Mutating a nanobody against elongation factor 1-delta

The starting design is a nanobody (VHH) that sits against the strands and loops of elongation factor 1-delta, using all three complementarity-determining regions (CDRs) and part of its framework.

Target sequence: MRIGRPKKPVLIAKSSILLVCKPWDDETDMAKLEECVRSVQADGLLWGTSKLVPVGYGIRKLQIACVVEDDKVGTDLLEEEITKFEDYVNPEWIAAFNKI

Starting nanobody: QVQLQESGGGLVQPGGSLRLSCAASGSVSNIYDMGWYRQAPGKQRELVAAILSSGRTKYADSVKGRFTISRDNAKNTVYLQMNSLKPEDTAVYYCTADLRYEIPLYWGQGTQVTVSS

Backbone model:
Amino acid sequence: MRIGRPKKPVLIAKSSILLVCKPWDDETDMAKLEECVRSVQADGLLWGTSKLVPVGYGIRKLQIACVVEDDKVGTDLLEEEITKFEDYVNPEWIAAFNKI
Amino acid sequence: QVQLQESGGGLVQPGGSLRLSCAASGSVSNIYDMGWYRQAPGKQRELVAAILSSGRTKYADSVKGRFTISRDNAKNTVYLQMNSLKPEDTAVYYCTADLRYEIPLYWGQGTQVTVSS
């Protein structure tokens, strides 16, 4: 007698991501940079809190949290969309860190 | 993994010149902005000069017109040409780098510069 496998419940896997965005220089309007980042919208994306982190050379990096549904939003999508704001974000420096 | 090795420090008379070098090795493609900080005894470290990945340079007011930062990407080396040195320039000079995927600056071990008659 063969017993079929029970159907697994549907799970919505989510990740907490910390994005760090570097401006071009110390003269970049960081409030506008954050506004640009938060304007990125996608199904399964929720923006969280942010702060400016002073790192050196008079430059502050934007550190901003988000929660994503793993099968809908990846870090590659976020990085690609954010680096389109080339007036503010240095596209050669963006980092995403998974937080659990 | 990146290593920063400073060289060129030493003792020099006031009005003299020194050229500091900082050779980077390892995963050098991850290096963007680079710069020099210094720390005199009993003082906080301060930015001396930076060269951004765009090529733009920055200087502390106290060194403008006397110090020049430059970068040789083929050698993965940053230089600090220090002219018209003053006793107030005496400090340990640290090479620093902004690395991709790391939030804080990466620091070299430092080289001593002493300006004394």
């Amino acid at each position: 007698m063969r017993i079929g496998r029970p159907k697994k419940p549907v799970l919505i896997a989510k990740s907490s991501i910390l994005l760090v965005c570097k401006p071009w220089d110390d003269e970049t309007d960081m409030a506008k940079l954050e506004e640009c980042v938060r304007s990125v919208q996608a199904d399964g994306l929720l923006w969280g809190t942010s702060k400016l982190v002073p790192v050196g050379y008079g430059i502050r990096k934007l550190q901003i949290a988000c929660v994503v549904e793993d099968d809908k939003v990846g870090t590659d999508l976020l990085e690609e969309e954010i680096t389109k704001f080339e007036d503010y974000v240095n596209p050669e420096w963006i980092a995403a860190f998974n937080k659990i | 993994q990146v290593q920063l090795q400073e060289s060129g420090g030493g003792l020099v008379q006031p009005g003299g010149s020194l050229r500091l070098s900082c050779a980077a090795s390892g995963s050098v493609s991850n290096i963007y902005d680079m710069g020099w900080y210094r720390q005199a005894p009993g003082k906080q470290r301060e930015l001396v000069a930076a060269i951004l990945s765009s090529g733009r340079t920055k200087y502390a007011d106290s060194v403008k017109g006397r110090f020049t930062i430059s970068r040789d990407n083929a050698k993965n080396t940053v230089y600090l040409q220090m002219n018209s040195l003053k006793p107030e320039d005496t400090a340990v000079y640290y090479c620093t780098a902004d690395l991709r995927y790391e939030i804080p600056l990466y620091w070299g071990q430092g080289t001593q510069v002493t300006v004394s008659s």

All structures and binding changes here are computed predictions, not measurements. Residues are numbered sequentially along each chain, not by an antibody scheme, and every mutation is in the nanobody.

The target's Tyr57 is surrounded by nanobody residues Asp33, Gly35, Tyr37, Leu47, Ala50, Thr96 and Leu105. Nearby, the nanobody's Asp33 and Asp98 pair with target lysines, while its Arg56 and Lys58 meet the acidic target loop from Asp25 to Glu27. CDR3 also makes backbone hydrogen bonds to target Lys61 and Trp93. This design is the first incumbent, the best so far, from which each variant is made and against which it is judged.

Tyr32Lys is predicted to bind more weakly. In CDR1, the tyrosine rests against target Glu92 and Trp93 and hydrogen-bonds to the Glu92 backbone. Lysine keeps only the Trp93 contact, and the nanobody's Ile103 loses contact with target Val20. A positive charge near a glutamate does not guarantee a salt bridge.

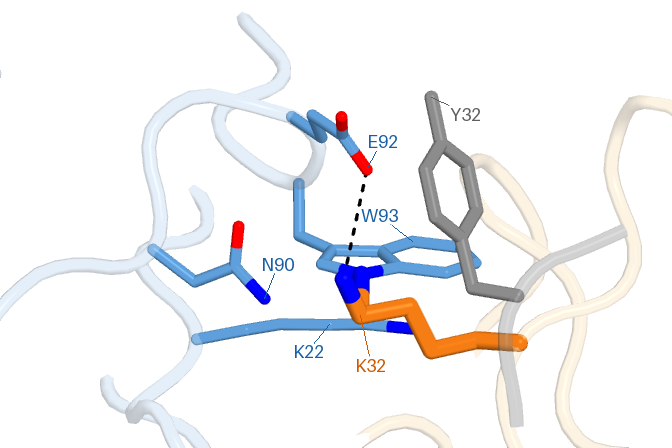
Tyr32Lys near target Glu92 and Trp93, with the old side chain gray, the new one orange and target residues blue. Throughout, dashed lines are the polar contacts of just the one model drawn; the text counts only contacts that most of the models share.

Asp33Glu with Thr96His is far less likely to bind, by the model. Asp33 forms a salt bridge with target Lys22, and Thr96 in CDR3 hydrogen-bonds to target Tyr57 through both backbone and side chain. The larger replacements may crowd that tyrosine, but the model cannot place this variant reliably, so its contacts are unknown.

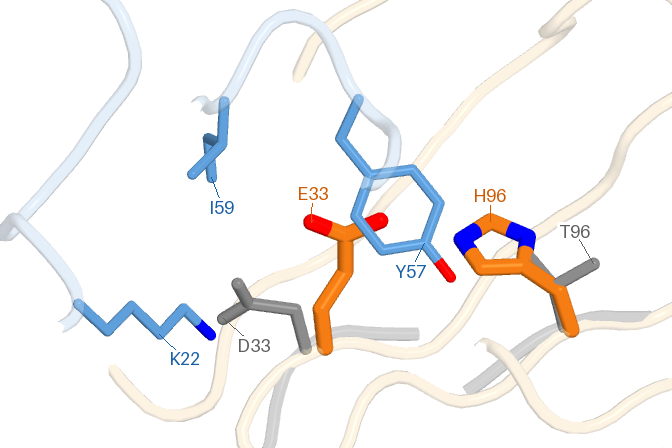
Asp33Glu and Thr96His laid onto the incumbent's pose, near target Lys22 and Tyr57.

Combining Asp33Thr and Met34Glu weakens predicted binding. Threonine lacks the charge to pair with target Lys22. Met34 only grazes target Tyr57, and because this position usually points into the nanobody core, a glutamate could disturb the fold. With no dependable pose, both explanations are inferences.

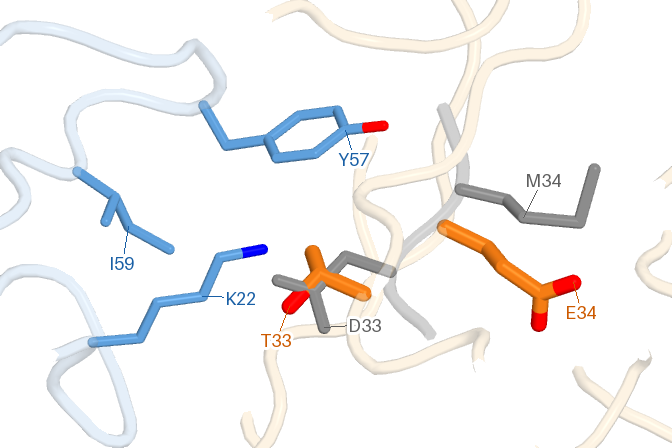
Asp33Thr and Met34Glu beside target Lys22, Tyr57 and Ile59.

Leu105Pro is predicted to bind much more weakly. This CDR3 leucine covers target Val55, Gly56 and Tyr57. The variant's placement is uncertain, but proline has less reach and restricts the backbone, so it probably cannot cover the same patch.

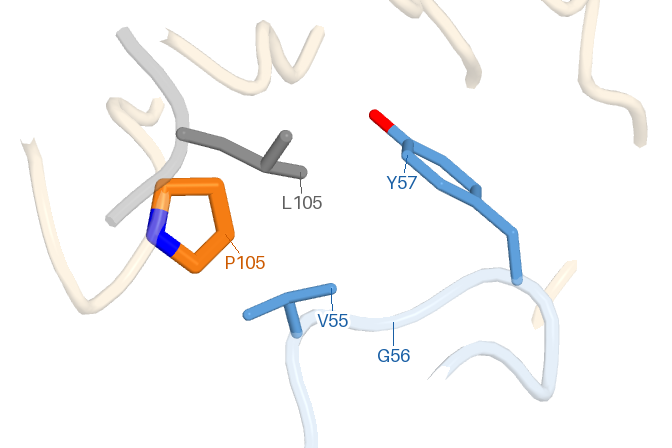
Leu105Pro beside target Val55, Gly56 and Tyr57.

With Tyr32His and Leu52His, the model finds binding far less likely. Tyr32 normally lies against target Glu92 and Trp93, and Leu52 in CDR2 against target Asp25. The more polar histidines may pack less well, though no clear pose emerges and neither mutation can be blamed alone.

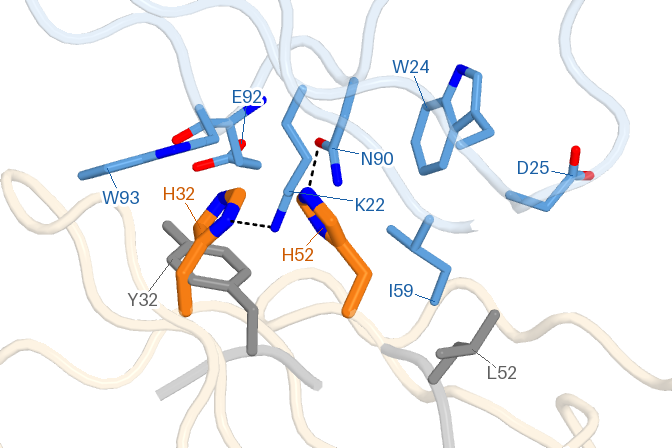
Tyr32His and Leu52His with target residues including Asp25, Glu92 and Trp93.

Arg100Leu plus Leu105Gln gives much weaker predicted binding. Arg100 leans on target Trp93 in the incumbent, while the variant has no settled pose. Glutamine puts a polar amide where leucine covered target Val55 through Tyr57. Together with the proline result, this suggests that the patch prefers leucine, although losing the arginine may also matter.

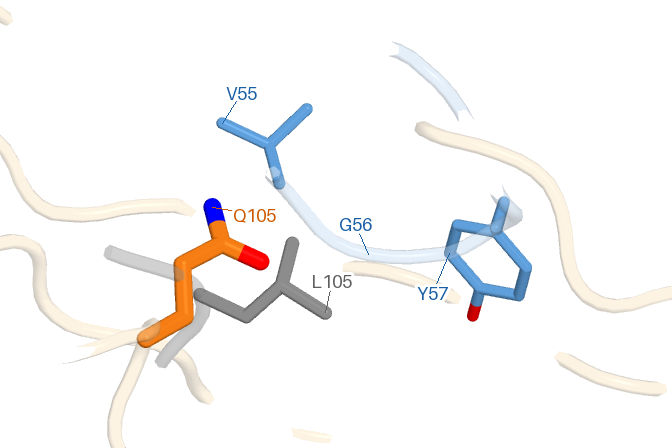
Leu105Gln next to target Val55, Gly56 and Tyr57.

The variant carrying Asp33Trp and Arg100Lys is far less likely to bind, by the model, and cannot be positioned with confidence. Lysine preserves the charge beside target Trp93, whereas tryptophan removes a partner of target Lys22 and adds bulk beside Tyr57. The tryptophan is the likelier cause on chemical grounds, but it is not tested alone.

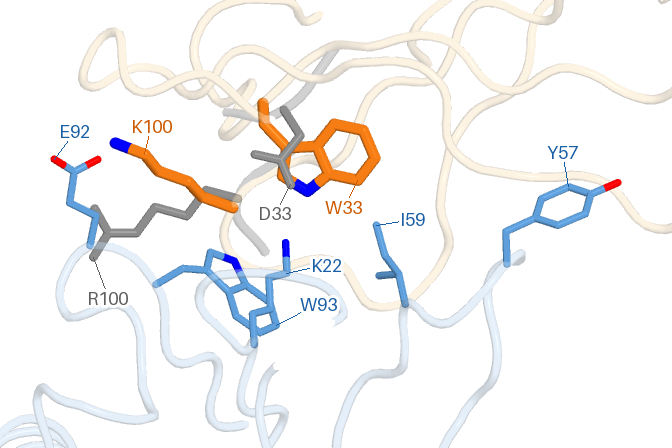
Asp33Trp and Arg100Lys near target Lys22, Tyr57 and Trp93.

Thr96Ser with Leu99Ile is predicted to bind more weakly. Serine keeps threonine's hydrogen bonds to target Tyr57, and the nanobody's Ala97 gains one through its backbone. Ile99, however, loses the backbone hydrogen bond that Leu99 makes to target Trp93. Isoleucine branches closer to the main chain and may shift CDR3, so even a conservative pair can cost a backbone contact.

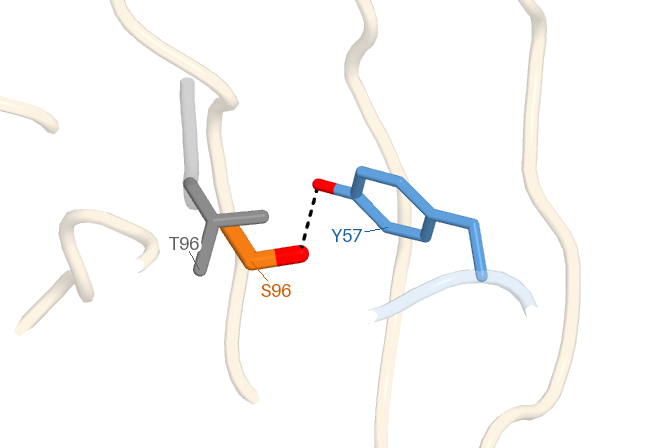
Thr96Ser beside target Tyr57.

Lys58Trp and Tyr101Phe together make binding far less likely in the model. Lys58 forms a salt bridge with target Asp26 and a hydrogen bond to the target's Tyr57 backbone, while Tyr101 touches target Ala95. No reliable new contacts are available, but tryptophan cannot supply that salt bridge, and phenylalanine lacks tyrosine's hydroxyl.

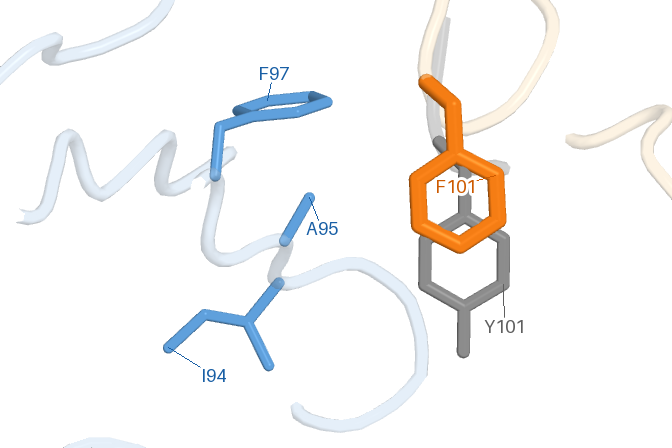
Tyr101Phe near target Ile94, Ala95 and Phe97.

Predicted binding is much weaker for Met34Phe with Lys58Arg, and the pose is unresolved. Arginine retains the charge facing target Asp26, so conserving charge is not enough here. Its broader tip may fit poorly, or phenylalanine may strain the core beneath CDR1.

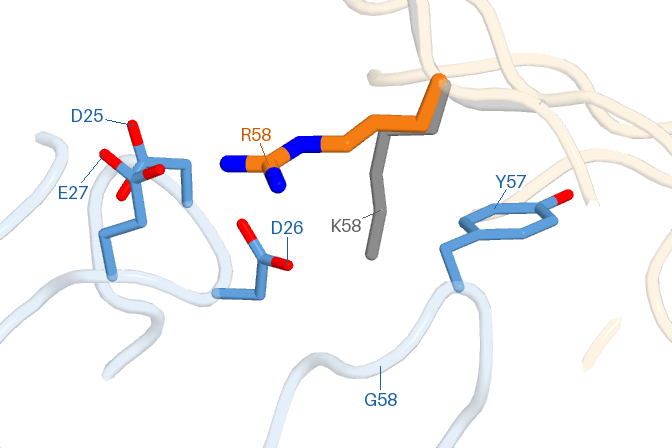
Lys58Arg laid onto the incumbent's pose, near target Asp26 and Tyr57.

Asp33Trp paired with Ala97Met is far less likely to bind, by the model. The charge that pairs with target Lys22 disappears again, and a long side chain replaces an alanine at the edge of target Tyr57. Crowding is plausible, although there is no trustworthy pose to show it.

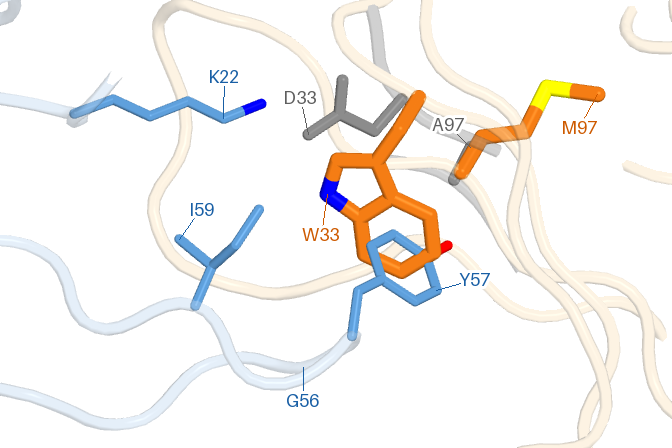
Asp33Trp and Ala97Met laid onto the incumbent's pose, near target Lys22 and Tyr57.

Ser54His is predicted to bind more tightly. The CDR2 serine makes no consistent contact, whereas histidine lies against target Trp24 and Asp25 and hydrogen-bonds to Asp25. Its ring offers both a flat surface and polar nitrogens, which probably suits this aromatic and acidic stretch of loop. This variant becomes the incumbent.

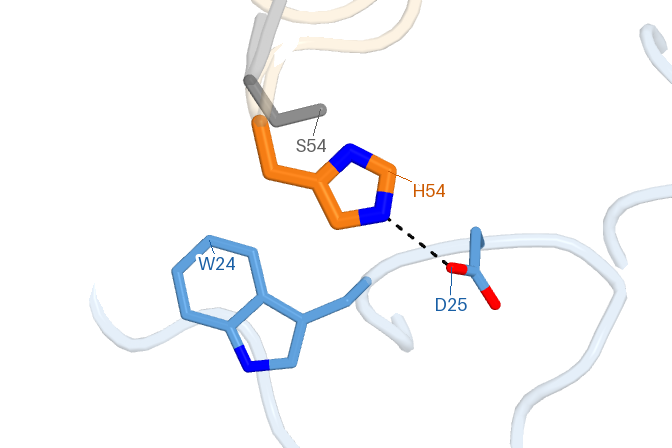
Ser54His beside target Trp24 and Asp25.

Adding Thr96Leu and Ala97Gly greatly weakens predicted binding and leaves the pose uncertain. Leucine lacks the hydroxyl with which Thr96 bonds to target Tyr57. Ala97 has little direct contact, but glycine may loosen the base of CDR3.

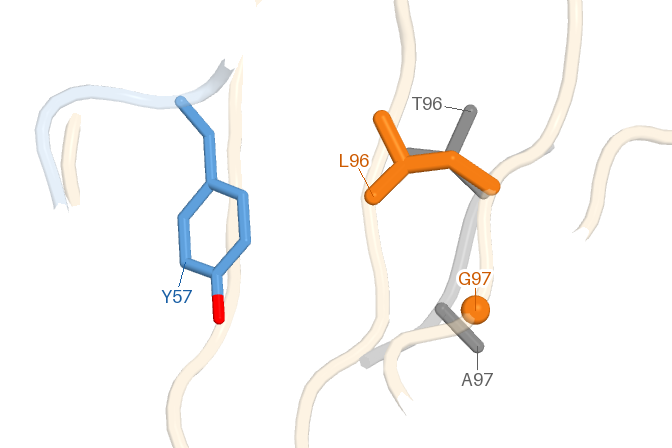
Thr96Leu and Ala97Gly beside target Tyr57.

Leu52Val with His54Met is predicted to bind far more weakly. In the incumbent, Leu52 contacts target Asp25 and Tyr57, but the shorter valine only brushes target Ile59. Methionine gives up histidine's hydrogen bond and scarcely reaches target Trp24. The nanobody's Arg56 also loses its salt bridges to target Asp26 and Glu27, suggesting that these CDR2 contacts support one another.

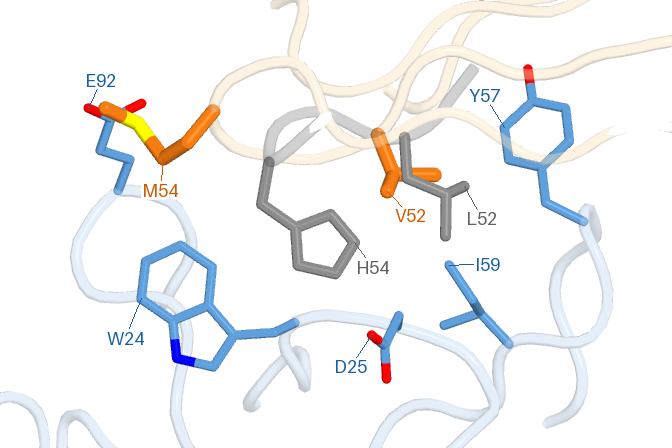
Leu52Val and His54Met near target Trp24, Asp25, Tyr57 and Ile59.

Tyr32Ile with Tyr101Arg is more likely to bind, by the model. Isoleucine stays against target Glu92 but gives up tyrosine's hydrogen bond and its contact with target Trp93. Arginine keeps the contact with target Ala95, adding a salt bridge to Glu79 in a target helix and a hydrogen bond to the target's Ile94 backbone. Elsewhere, the nanobody's Leu52 meets target Ile59, its Ser53 hydrogen-bonds to target Asn90, and its Ala97 backbone bonds to target Tyr57. Arginine's reach and charge may explain the gain, but the two mutations are not separated. Both join His54 in the incumbent.

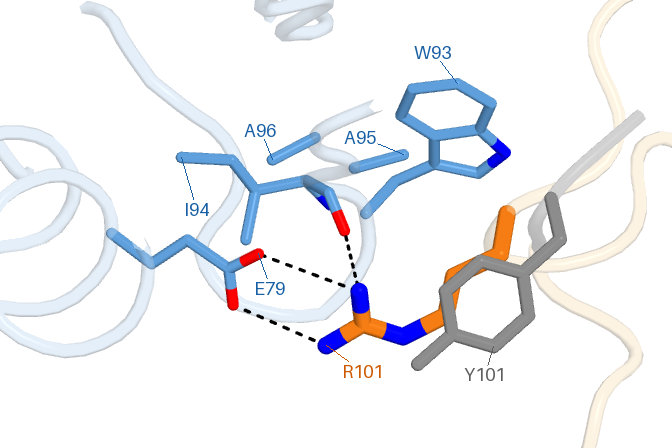
Tyr101Arg near target Glu79, Ile94 and Ala95.

Met34Thr and Leu52Phe together give tighter predicted binding. Threonine, like methionine, hardly contacts target Tyr57. Phenylalanine meets the same target residues as leucine, Asp25, Tyr57 and Ile59, and the nanobody's Arg100 gains contact with target Glu92. The ring may fill the space better, but such similar contacts do not clearly explain the gain. Both mutations are carried forward.

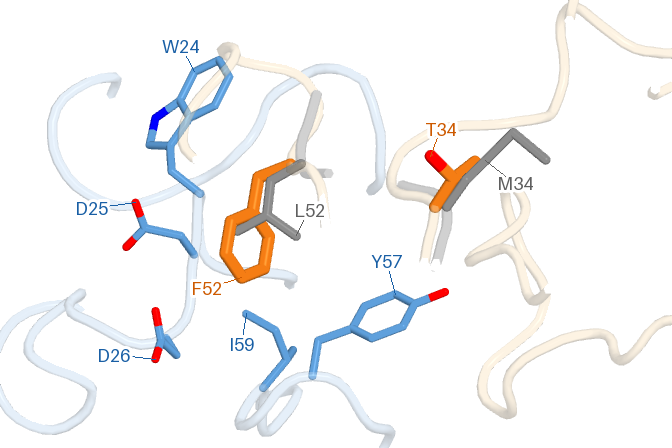
Leu52Phe and Met34Thr with target Asp25, Tyr57 and Ile59.

For Ala50Leu with Phe52Gly, binding is far less likely in the model, which finds no convincing pose. Ala50 already touches target Tyr57, so leucine may be too large there. Glycine removes the whole side chain that spans target Asp25, Tyr57 and Ile59, probably leaving a gap.

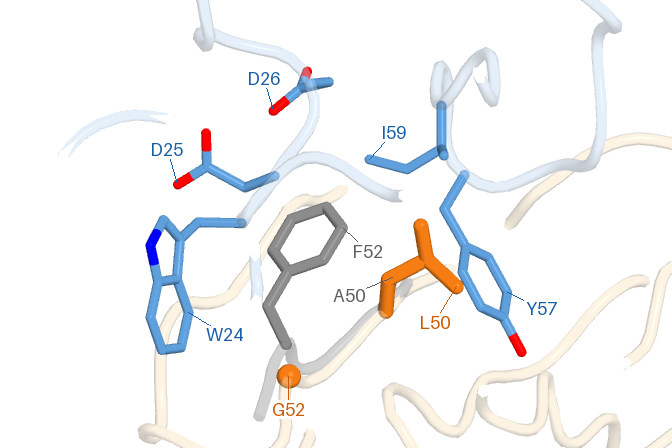
Phe52Gly and Ala50Leu laid onto the incumbent's pose, near target Asp25, Tyr57 and Ile59.

Gly35Glu with Thr96Ile is predicted to bind much more weakly. In place of glycine's backbone hydrogen bond to target Tyr57, glutamate presses on target Gly56 and Tyr57 and bonds to the Tyr57 backbone. Isoleucine loses threonine's hydrogen bonds and makes no lasting contact. The nanobody's Asp33 and Lys58 also lose contacts with Tyr57, and Lys58 no longer packs against target Asp26. The new contacts seem to come at the expense of the surrounding network.

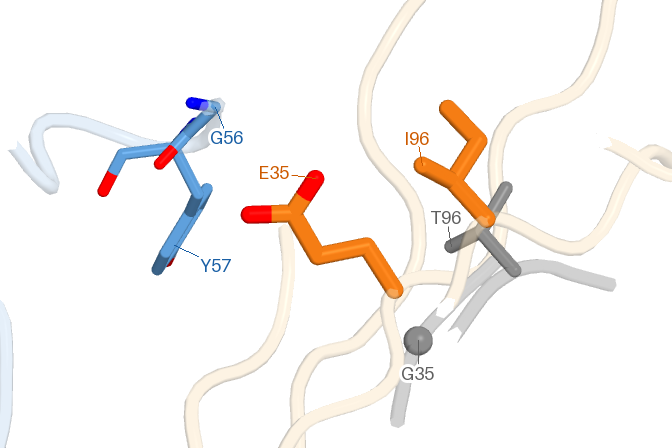
Gly35Glu and Thr96Ile beside target Gly56 and Tyr57.

Gly35Ser alone is less likely to bind, by the model. Serine touches target Tyr57 but loses glycine's backbone hydrogen bond to it. The nanobody's Asp33 and Asp98 gain hydrogen bonds to that tyrosine, while its Tyr37 packing, Lys58 hydrogen bond and Thr96 backbone bond are lost. Even a small side chain appears to rearrange this pocket, and the incumbent stays.

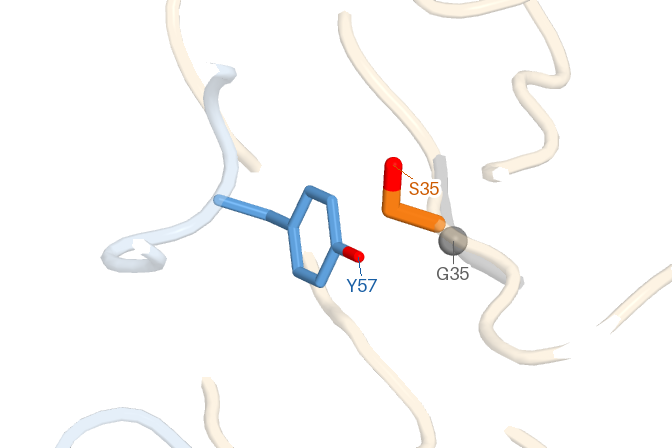
Gly35Ser beside target Tyr57.

The best design overall carries Tyr32Ile, Met34Thr, Leu52Phe, Ser54His and Tyr101Arg. It is predicted to bind far more tightly than the starting nanobody, and its interface is modelled with confidence.

Final nanobody: QVQLQESGGGLVQPGGSLRLSCAASGSVSNIIDTGWYRQAPGKQRELVAAIFSHGRTKYADSVKGRFTISRDNAKNTVYLQMNSLKPEDTAVYYCTADLRREIPLYWGQGTQVTVSS

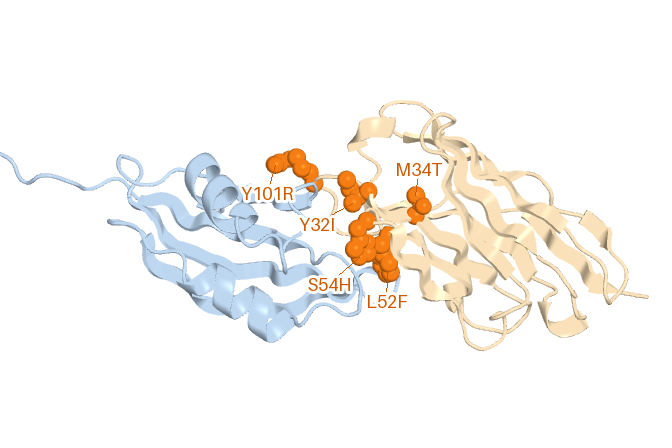
The final complex, with the target pale blue, the nanobody pale orange and side chains that differ from the start as orange spheres.

The predictions favor a binder that preserves the pocket around target Tyr57: glycine at 35, threonine at 96, leucine at 105 and probably a small residue at 50, alongside the unmutated framework residues Tyr37 and Leu47. They also favor matched charges, with the nanobody's Asp33 facing target Lys22, its Asp98 facing target Lys22 and Lys61, and its Arg56 and Lys58 facing the acidic loop. CDR3 should keep its backbone hydrogen bonds from Leu99 to target Trp93 and from Glu102 and Ile103 to target Lys61.

The predicted gains lie mostly around this center. Histidine at 54, against target Trp24 and Asp25, is the only one shown by a single mutation. Phenylalanine at 52 is favored together with threonine at 34, and isoleucine at 32 together with arginine at 101. In the final model that arginine retains only its contact with target Ala95, so its salt bridge should not be counted on. The predictions argue against adding bulk around target Tyr57, removing the charge at 33, shrinking the side chain at 52, or placing proline or a polar residue at 105, although most of these warnings rest on paired mutations.